Q: The target is a C1q domain-containing protein from Bacillaceae: MSSKFSKHPNHCWMPCAFPIPEPPKPEIQSAFRAVRNATNPNITIPANTSIQVLYPNEQYDLRNEYNTLTSTFIPATKGVYSIIASVEFIVTPPPTTPTDYRVLISILVNNIAVAIDNDFFNTRLGNNNIASVSTNIQLNAGDQVQIFVTSTIAGSIDSDPSSTHFEATRFPSPTI

The starting minibinder is: NDYDSVLGPSDEDNSDPEARARRAARHSELMARAFDLQALAERGEPDVAEAERVFDEIEEAGGGMMLNALAAILRRLLQ

Here is the predicted structure of the unmutated complex.
Amino acid sequence: MSSKFSKHPNHCWMPCAFPIPEPPKPEIQSAFRAVRNATNPNITIPANTSIQVLYPNEQYDLRNEYNTLTSTFIPATKGVYSIIASVEFIVTPPPTTPTDYRVLISILVNNIAVAIDNDFFNTRLGNNNIASVSTNIQLNAGDQVQIFVTSTIAGSIDSDPSSTHFEATRFPSPTI
Amino acid sequence: NDYDSVLGPSDEDNSDPEARARRAARHSELMARAFDLQALAERGEPDVAEAERVFDEIEEAGGGMMLNALAAILRRLLQ
Repeated sequence: MSSKFSKHPNHCWMPCAFPIPEPPKPEIQSAFRAVRNATNPNITIPANTSIQVLYPNEQYDLRNEYNTLTSTFIPATKGVYSIIASVEFIVTPPPTTPTDYRVLISILVNNIAVAIDNDFFNTRLGNNNIASVSTNIQLNAGDQVQIFVTSTIAGSIDSDPSSTHFEATRFPSPTI
Repeated sequence: NDYDSVLGPSDEDNSDPEARARRAARHSELMARAFDLQALAERGEPDVAEAERVFDEIEEAGGGMMLNALAAILRRLLQ
């Protein structure tokens, strides 16, 4: 330090150093996608029977938050999540006459249905249809998220990743 | 399947397979009746008396998450 001060008052207003704040560290994103695919047998569902849909094949899981053995998403971090689920349902056996039916698909958080879709179908145009549901919802760390389905007619869940999938993504937010 | 999340709580012994089968059959029956009531309400032909009986029976049975979800849809349709 060869000189401590200028004799000009204007020089004294300025901090001698302006620290640049460190940018926030990137947060690992919560995101997963699980499917049923050709390695999975179709799931048979009796009429009016509620089951959990099992999605055993994980395509990605950025924070290891999806349990493939229980088909349960367990977020590690509180936040707002986008959740999407879909099933392809195939009426089995095919009916002999055109038949109305419904498929109720639901997102459950800790055994409470938080989003529901209840689709109406008819077999005149085909015995297979896709039911889907999505929501944005605040989750706490350790919440258990599962997908359930009920149909008014007997059938099966098809194992096709384009139509039978379960995914979630956390909206970006600061750590803490 | 998570038995408690589908069928709801019960005083019955859940380790007894016959008791579990009776509860499952009861919930499937209630699901079917509730779906039928939903279809009637959507066609402009609500059966309010039967709907009230089904709501009472769902509550008596302890409810399951899917039964409660369908009951909520039906209550909104009947308002």

A: All structures and binding changes discussed here are computed predictions, not experimental observations.

Q: Round one edits the binder: N to S at position 1, S to D at position 5 and M to L at position 65. Does binding go down?

A: Yes, predicted binding goes down, so the starting design remains the template, the best so far. There, binder N1 has no steady contact, S5 touches target N111, and M65 lies against target L108, N111 and I112. The variant cannot be placed reliably, leaving the cause open.

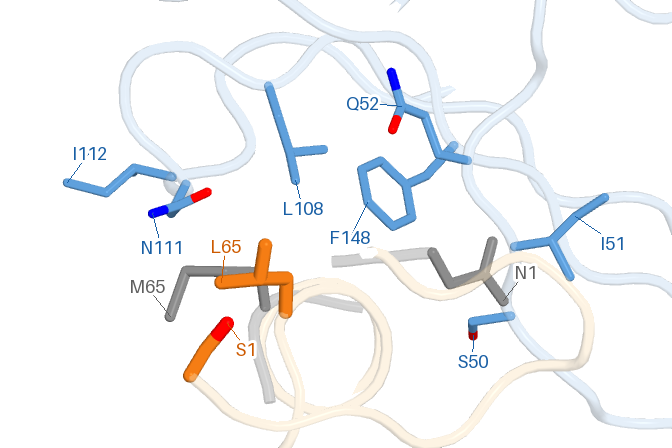
The edits at positions 1 and 65, with old side chains gray, new ones orange, and target residues including L108 and N111 blue. These views use one predicted model apiece and draw its polar contacts as dashes; the text goes by what most predictions agree on, which may be fewer bonds.

Q: Does D to Y at position 2 strengthen the binder's hold?

A: Yes, it strengthens modelled binding and joins the template. The aspartate has no steady partner, whereas tyrosine rests against target F148, plausibly a useful pairing of aromatic rings. Binder M65 also shifts from target I112 to F148.

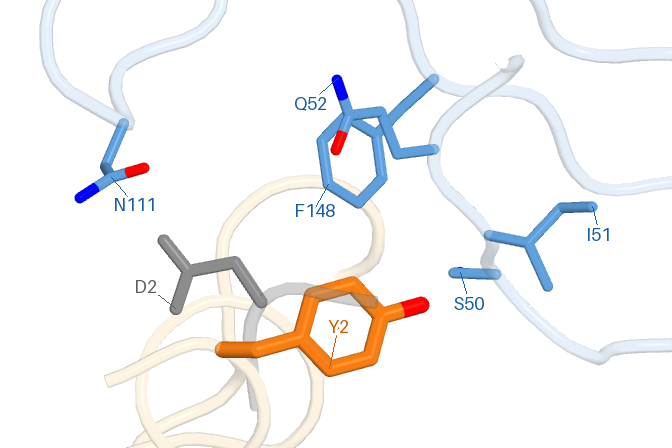
D to Y at position 2, with target S50, Q52 and F148.

Q: With E to D at position 42, M to L at position 66 and A to W at position 69, is the complex more or less stable?

A: Far less stable, by prediction, with no dependable pose. In the template, E42 pairs with target R102, M66 nestles among target S50, L104, S106, F148 and V149, and A69 meets target I116. Branched leucine or bulky tryptophan may fit these strands poorly, but their effects cannot be separated.

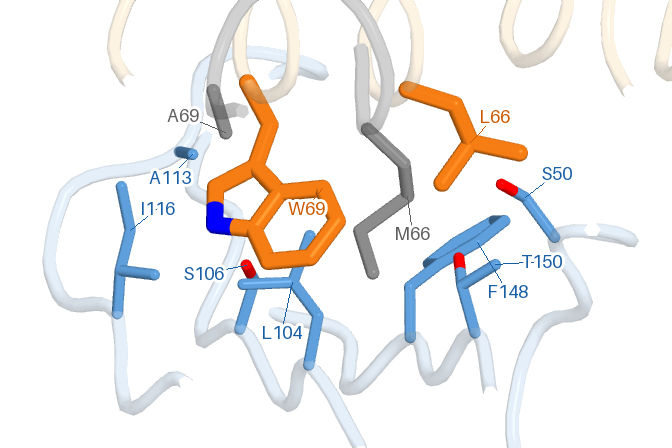
The edits at positions 66 and 69, overlaid on the template's pose, with target L104, I116 and F148.

Q: Does M to P at position 65 leave the target more firmly bound?

A: Yes, much more firmly in the prediction, making this the new template. Proline keeps the contacts with target L108 and N111 and gives up F148. Contacts alone do not explain the gain; perhaps its rigid ring steadies the beginning of helix 4.

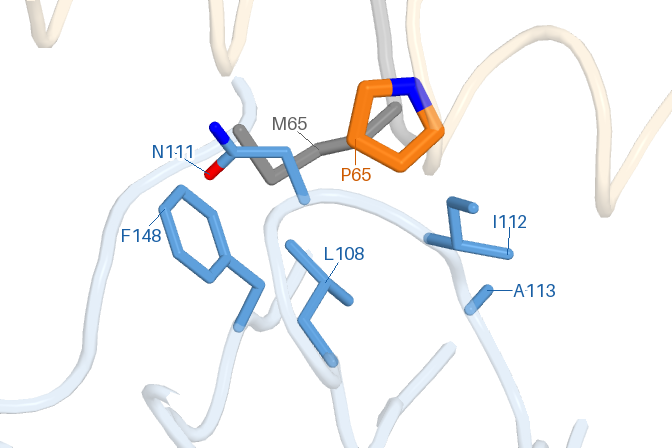
M to P at position 65, with target L108, N111 and F148.

Q: Is P to S at position 65 favourable?

A: No, it is predicted to be unfavourable, so proline stays. Serine still touches target L108, and replaces packing against target N111 with a hydrogen bond to its backbone. That bond apparently cannot make up for losing the ring.

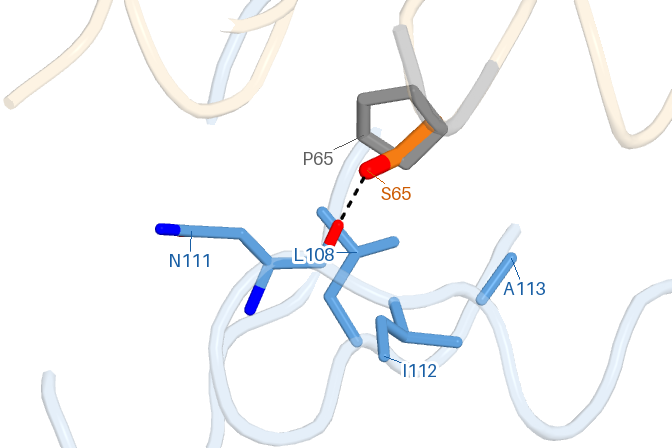
P to S at position 65, with target L108 and N111.

Q: After E to V at position 42, M to N at position 66 and A to N at position 69, does binding go down?

A: Yes, computed binding falls sharply, and no trustworthy pose emerges. Valine cannot keep the salt bridge to target R102, and polar asparagines probably suit the greasy surface around target L104, I116 and F148 poorly. Any of these could contribute.

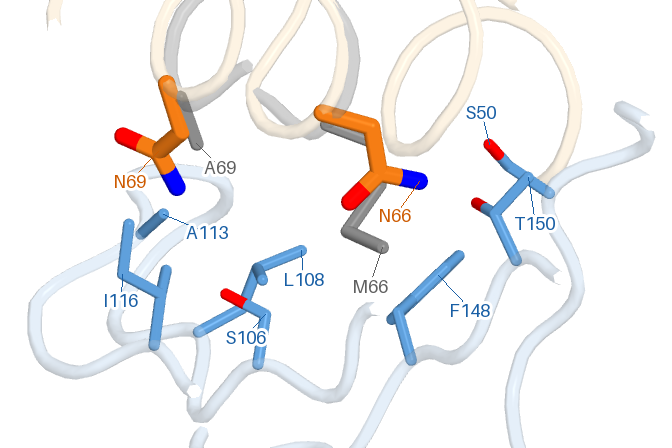
The edits at positions 66 and 69, overlaid on the template's pose, with target S106, I116 and F148.

Q: Do S to I at position 5, A to D at position 39 and I to Q at position 73 strengthen the hold?

A: Yes, predicted binding strengthens, and all three enter the template. Isoleucine packs against target N111 where serine made a hydrogen bond. On helix 2, D39 adds a salt bridge to target R102 where alanine had no steady contact. Binder Q73 keeps isoleucine's contacts with target I116 and N118, and its amide hydrogen-bonds to the latter. Meanwhile, binder M31 loses target N48, and A69 loses target I116. The new polar pairings may drive the gain, though this round isolates neither.

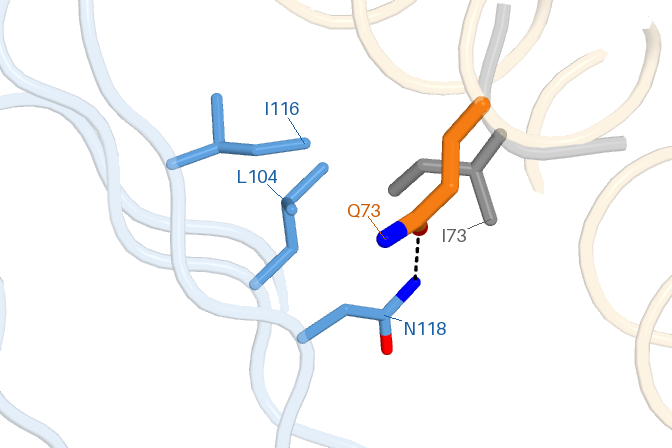
I to Q at position 73, with target I116 and N118.

Q: Would I to E at position 5, F to L at position 35 and L to V at position 70 make the complex more or less stable?

A: Less stable in the model, so the template stands. Binder E5 still meets target N111, adding a backbone hydrogen bond, V70 remains marginal, and M31 regains target N48. Where phenylalanine spans target R102, L104, T150 and T152, leucine reaches only L104 and T152. That smaller footprint is a possible cause.

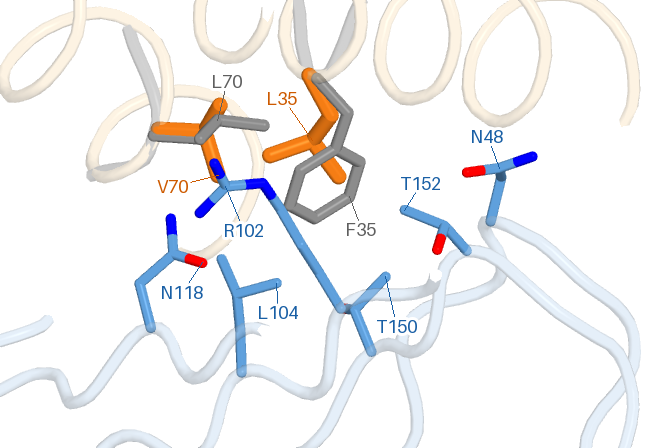
The edits at positions 35 and 70, with target R102, L104, T150 and T152.

Q: Does L to Y at position 70 leave the target more firmly bound?

A: No, far less firmly, by prediction. Leucine only grazes target L104 and N118. Tyrosine presses against L104, while binder Q73 loses its hydrogen bond to target N118. The larger ring may disturb the local fit, and new contacts from binder Y2 to target Q52 and F148 do not compensate.

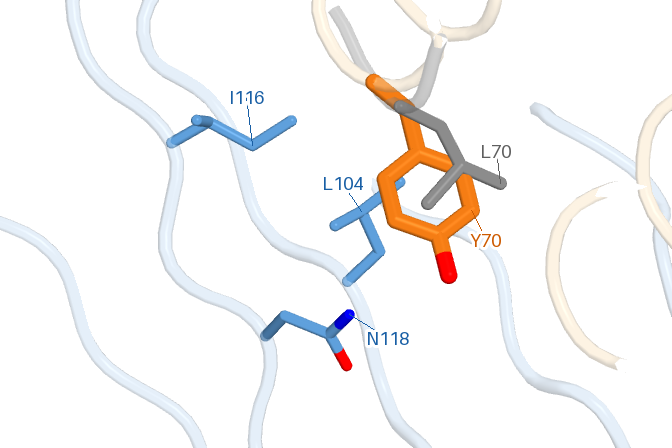
L to Y at position 70, with target L104 and N118.

Q: Is it favourable to combine I to A at position 5, D to Q at position 39 and E to Q at position 42?

A: No, the prediction is strongly unfavourable, and the binder's placement becomes uncertain. Alanine offers target N111 less surface, and neutral glutamines cannot form the salt bridges to target R102. The lost charge is a likely, though unisolated, cause.

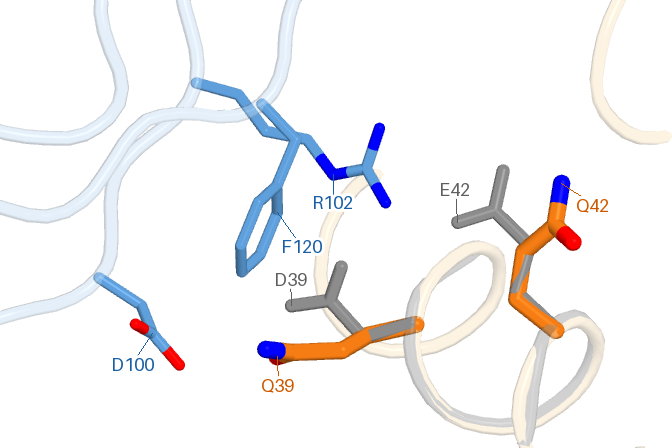
The edits at positions 39 and 42, overlaid on the template's pose, with target D100, R102 and F120.

Q: After F to K at position 35, does binding go down?

A: Yes, expected binding drops steeply, without a reliable pose. The template's ring covers target R102, L104, T150 and T152. Lysine removes that flat surface and brings a positive charge near the arginine, both probably costly.

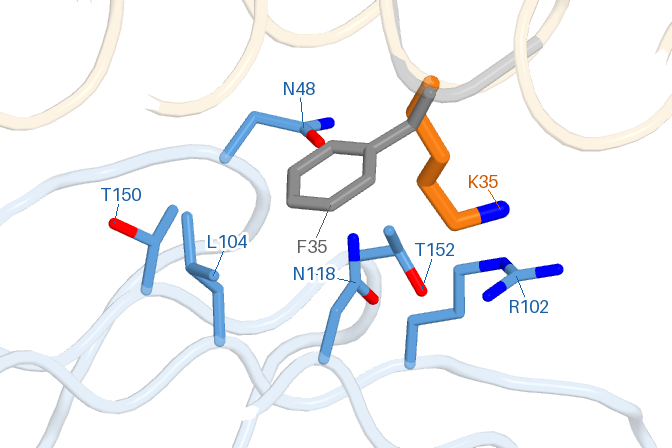
F to K at position 35, overlaid on the template's pose, with target R102, L104 and T150.

Q: Does A to E at position 32 strengthen the hold?

A: No, modelled binding stays roughly where it was, and alanine is kept. Both residues touch N48 in a target loop, and the added charge finds no new partner.

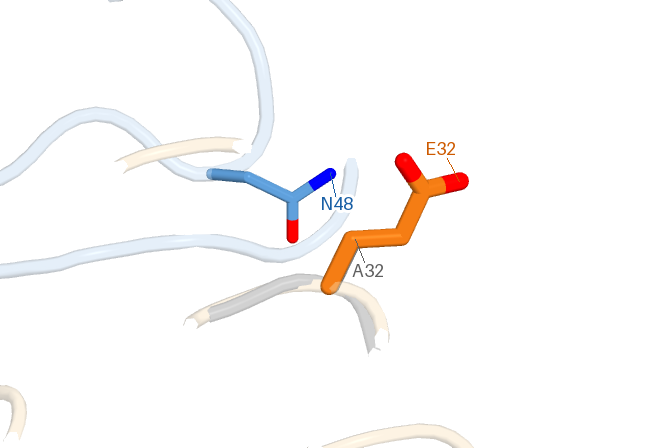
A to E at position 32, with target N48.

Q: With A to S at position 32, is the complex more or less stable?

A: About equally stable, as computed, so the template is unchanged. Serine also rests against target N48, suggesting that this contact depends little on side-chain chemistry.

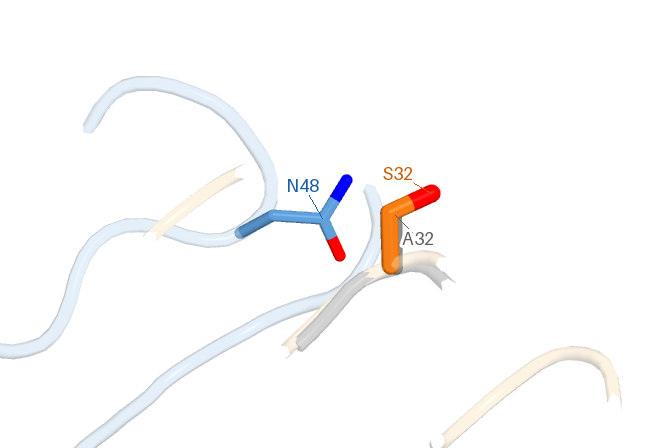
A to S at position 32, with target N48.

Q: Do Y to R at position 2, P to T at position 65 and L to M at position 70 leave the target more firmly bound?

A: No, the predicted hold is far weaker. Arginine reaches target L54, whereas the template's tyrosine now only brushes target S50, I51 and Q52. Methionine stays as peripheral as leucine. Threonine keeps target L108 and N111, adds I112 and A113, and hydrogen-bonds to the N111 backbone. These added contacts do not explain the drop; losing proline's rigidity might contribute.

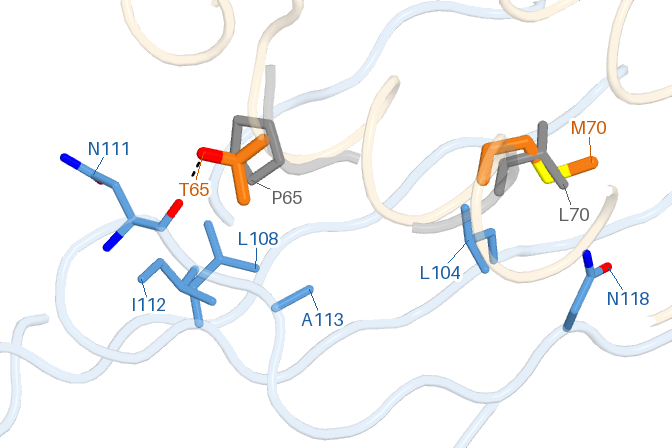
The edits at positions 65 and 70, with target L104, L108 and N111.

Q: Is I to V at position 5 favourable?

A: It is predicted to be neutral, and isoleucine stays. Both branched side chains lean on target N111 from helix 1, so the extra carbon seems dispensable.

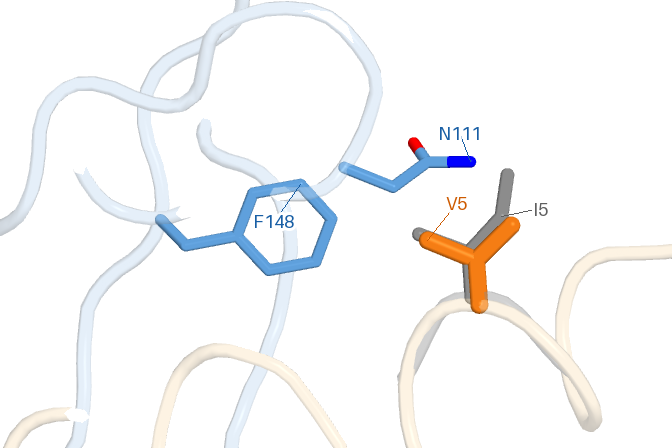
I to V at position 5, with target N111 and F148.

Q: After E to D at position 42, does binding go down?

A: No, computed binding stays level, and the template keeps glutamate. The shorter acid still forms the salt bridge to target R102. This suggests that round three's loss comes from the edits at position 66, 69 or both, although that template differs.

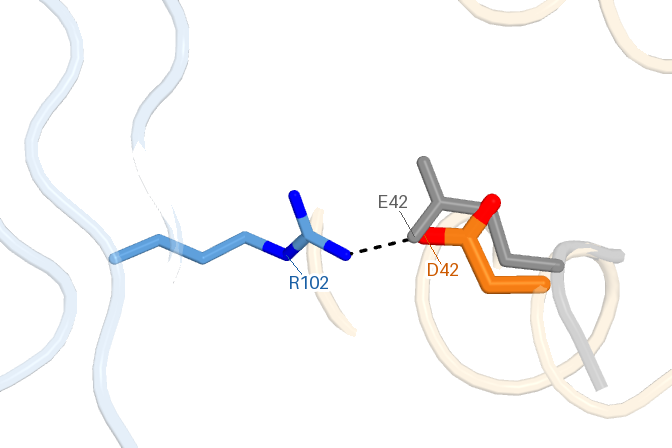
E to D at position 42, with target R102.

Q: Does S to Q at position 28 strengthen the hold?

A: No, predicted binding is about the same, so serine stays. Glutamine still touches target N48 but moves the hydrogen bond from that residue's backbone to that of target A47, seemingly an even trade. Binder M31 also regains target N48.

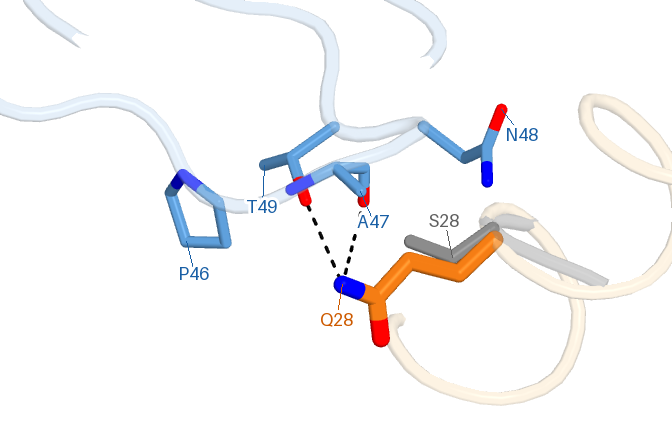
S to Q at position 28, with target A47 and N48.

Q: Which design ranks best overall?

A: The one carrying Y2, I5, D39, P65 and Q73, with a confidently modelled interface and far better predicted binding than the start: NYYDIVLGPSDEDNSDPEARARRAARHSELMARAFDLQDLAERGEPDVAEAERVFDEIEEAGGGPMLNALAAQLRRLLQ

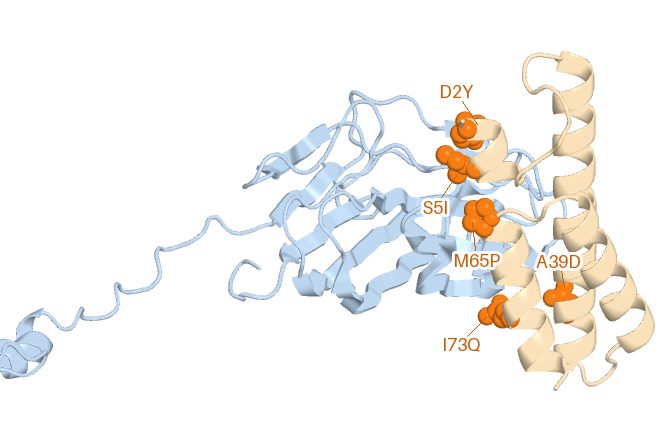
The whole final complex, with the target pale blue, the binder pale orange, and side chains that differ from the start as orange spheres.

Q: What does this target want from a binder?

A: The predictions favour a nonpolar centre on the target's strands: aromatic F35 over target L104 and T150, and probably flexible M66 by target F148, though M66 is never edited alone. Around it, they favour acids at binder positions 39 and 42 facing target R102, proline at 65 against target L108 and N111, and tyrosine at 2. Glutamine at 73, hydrogen-bonded to target N118, may also help. Binder positions 5, 28 and 32 tolerate some variety.

They disfavour lysine at 35, tyrosine at 70 and replacing P65, even for an extra hydrogen bond. The combined edits also caution against neutralising both acids or disturbing M66 and the small A69 together.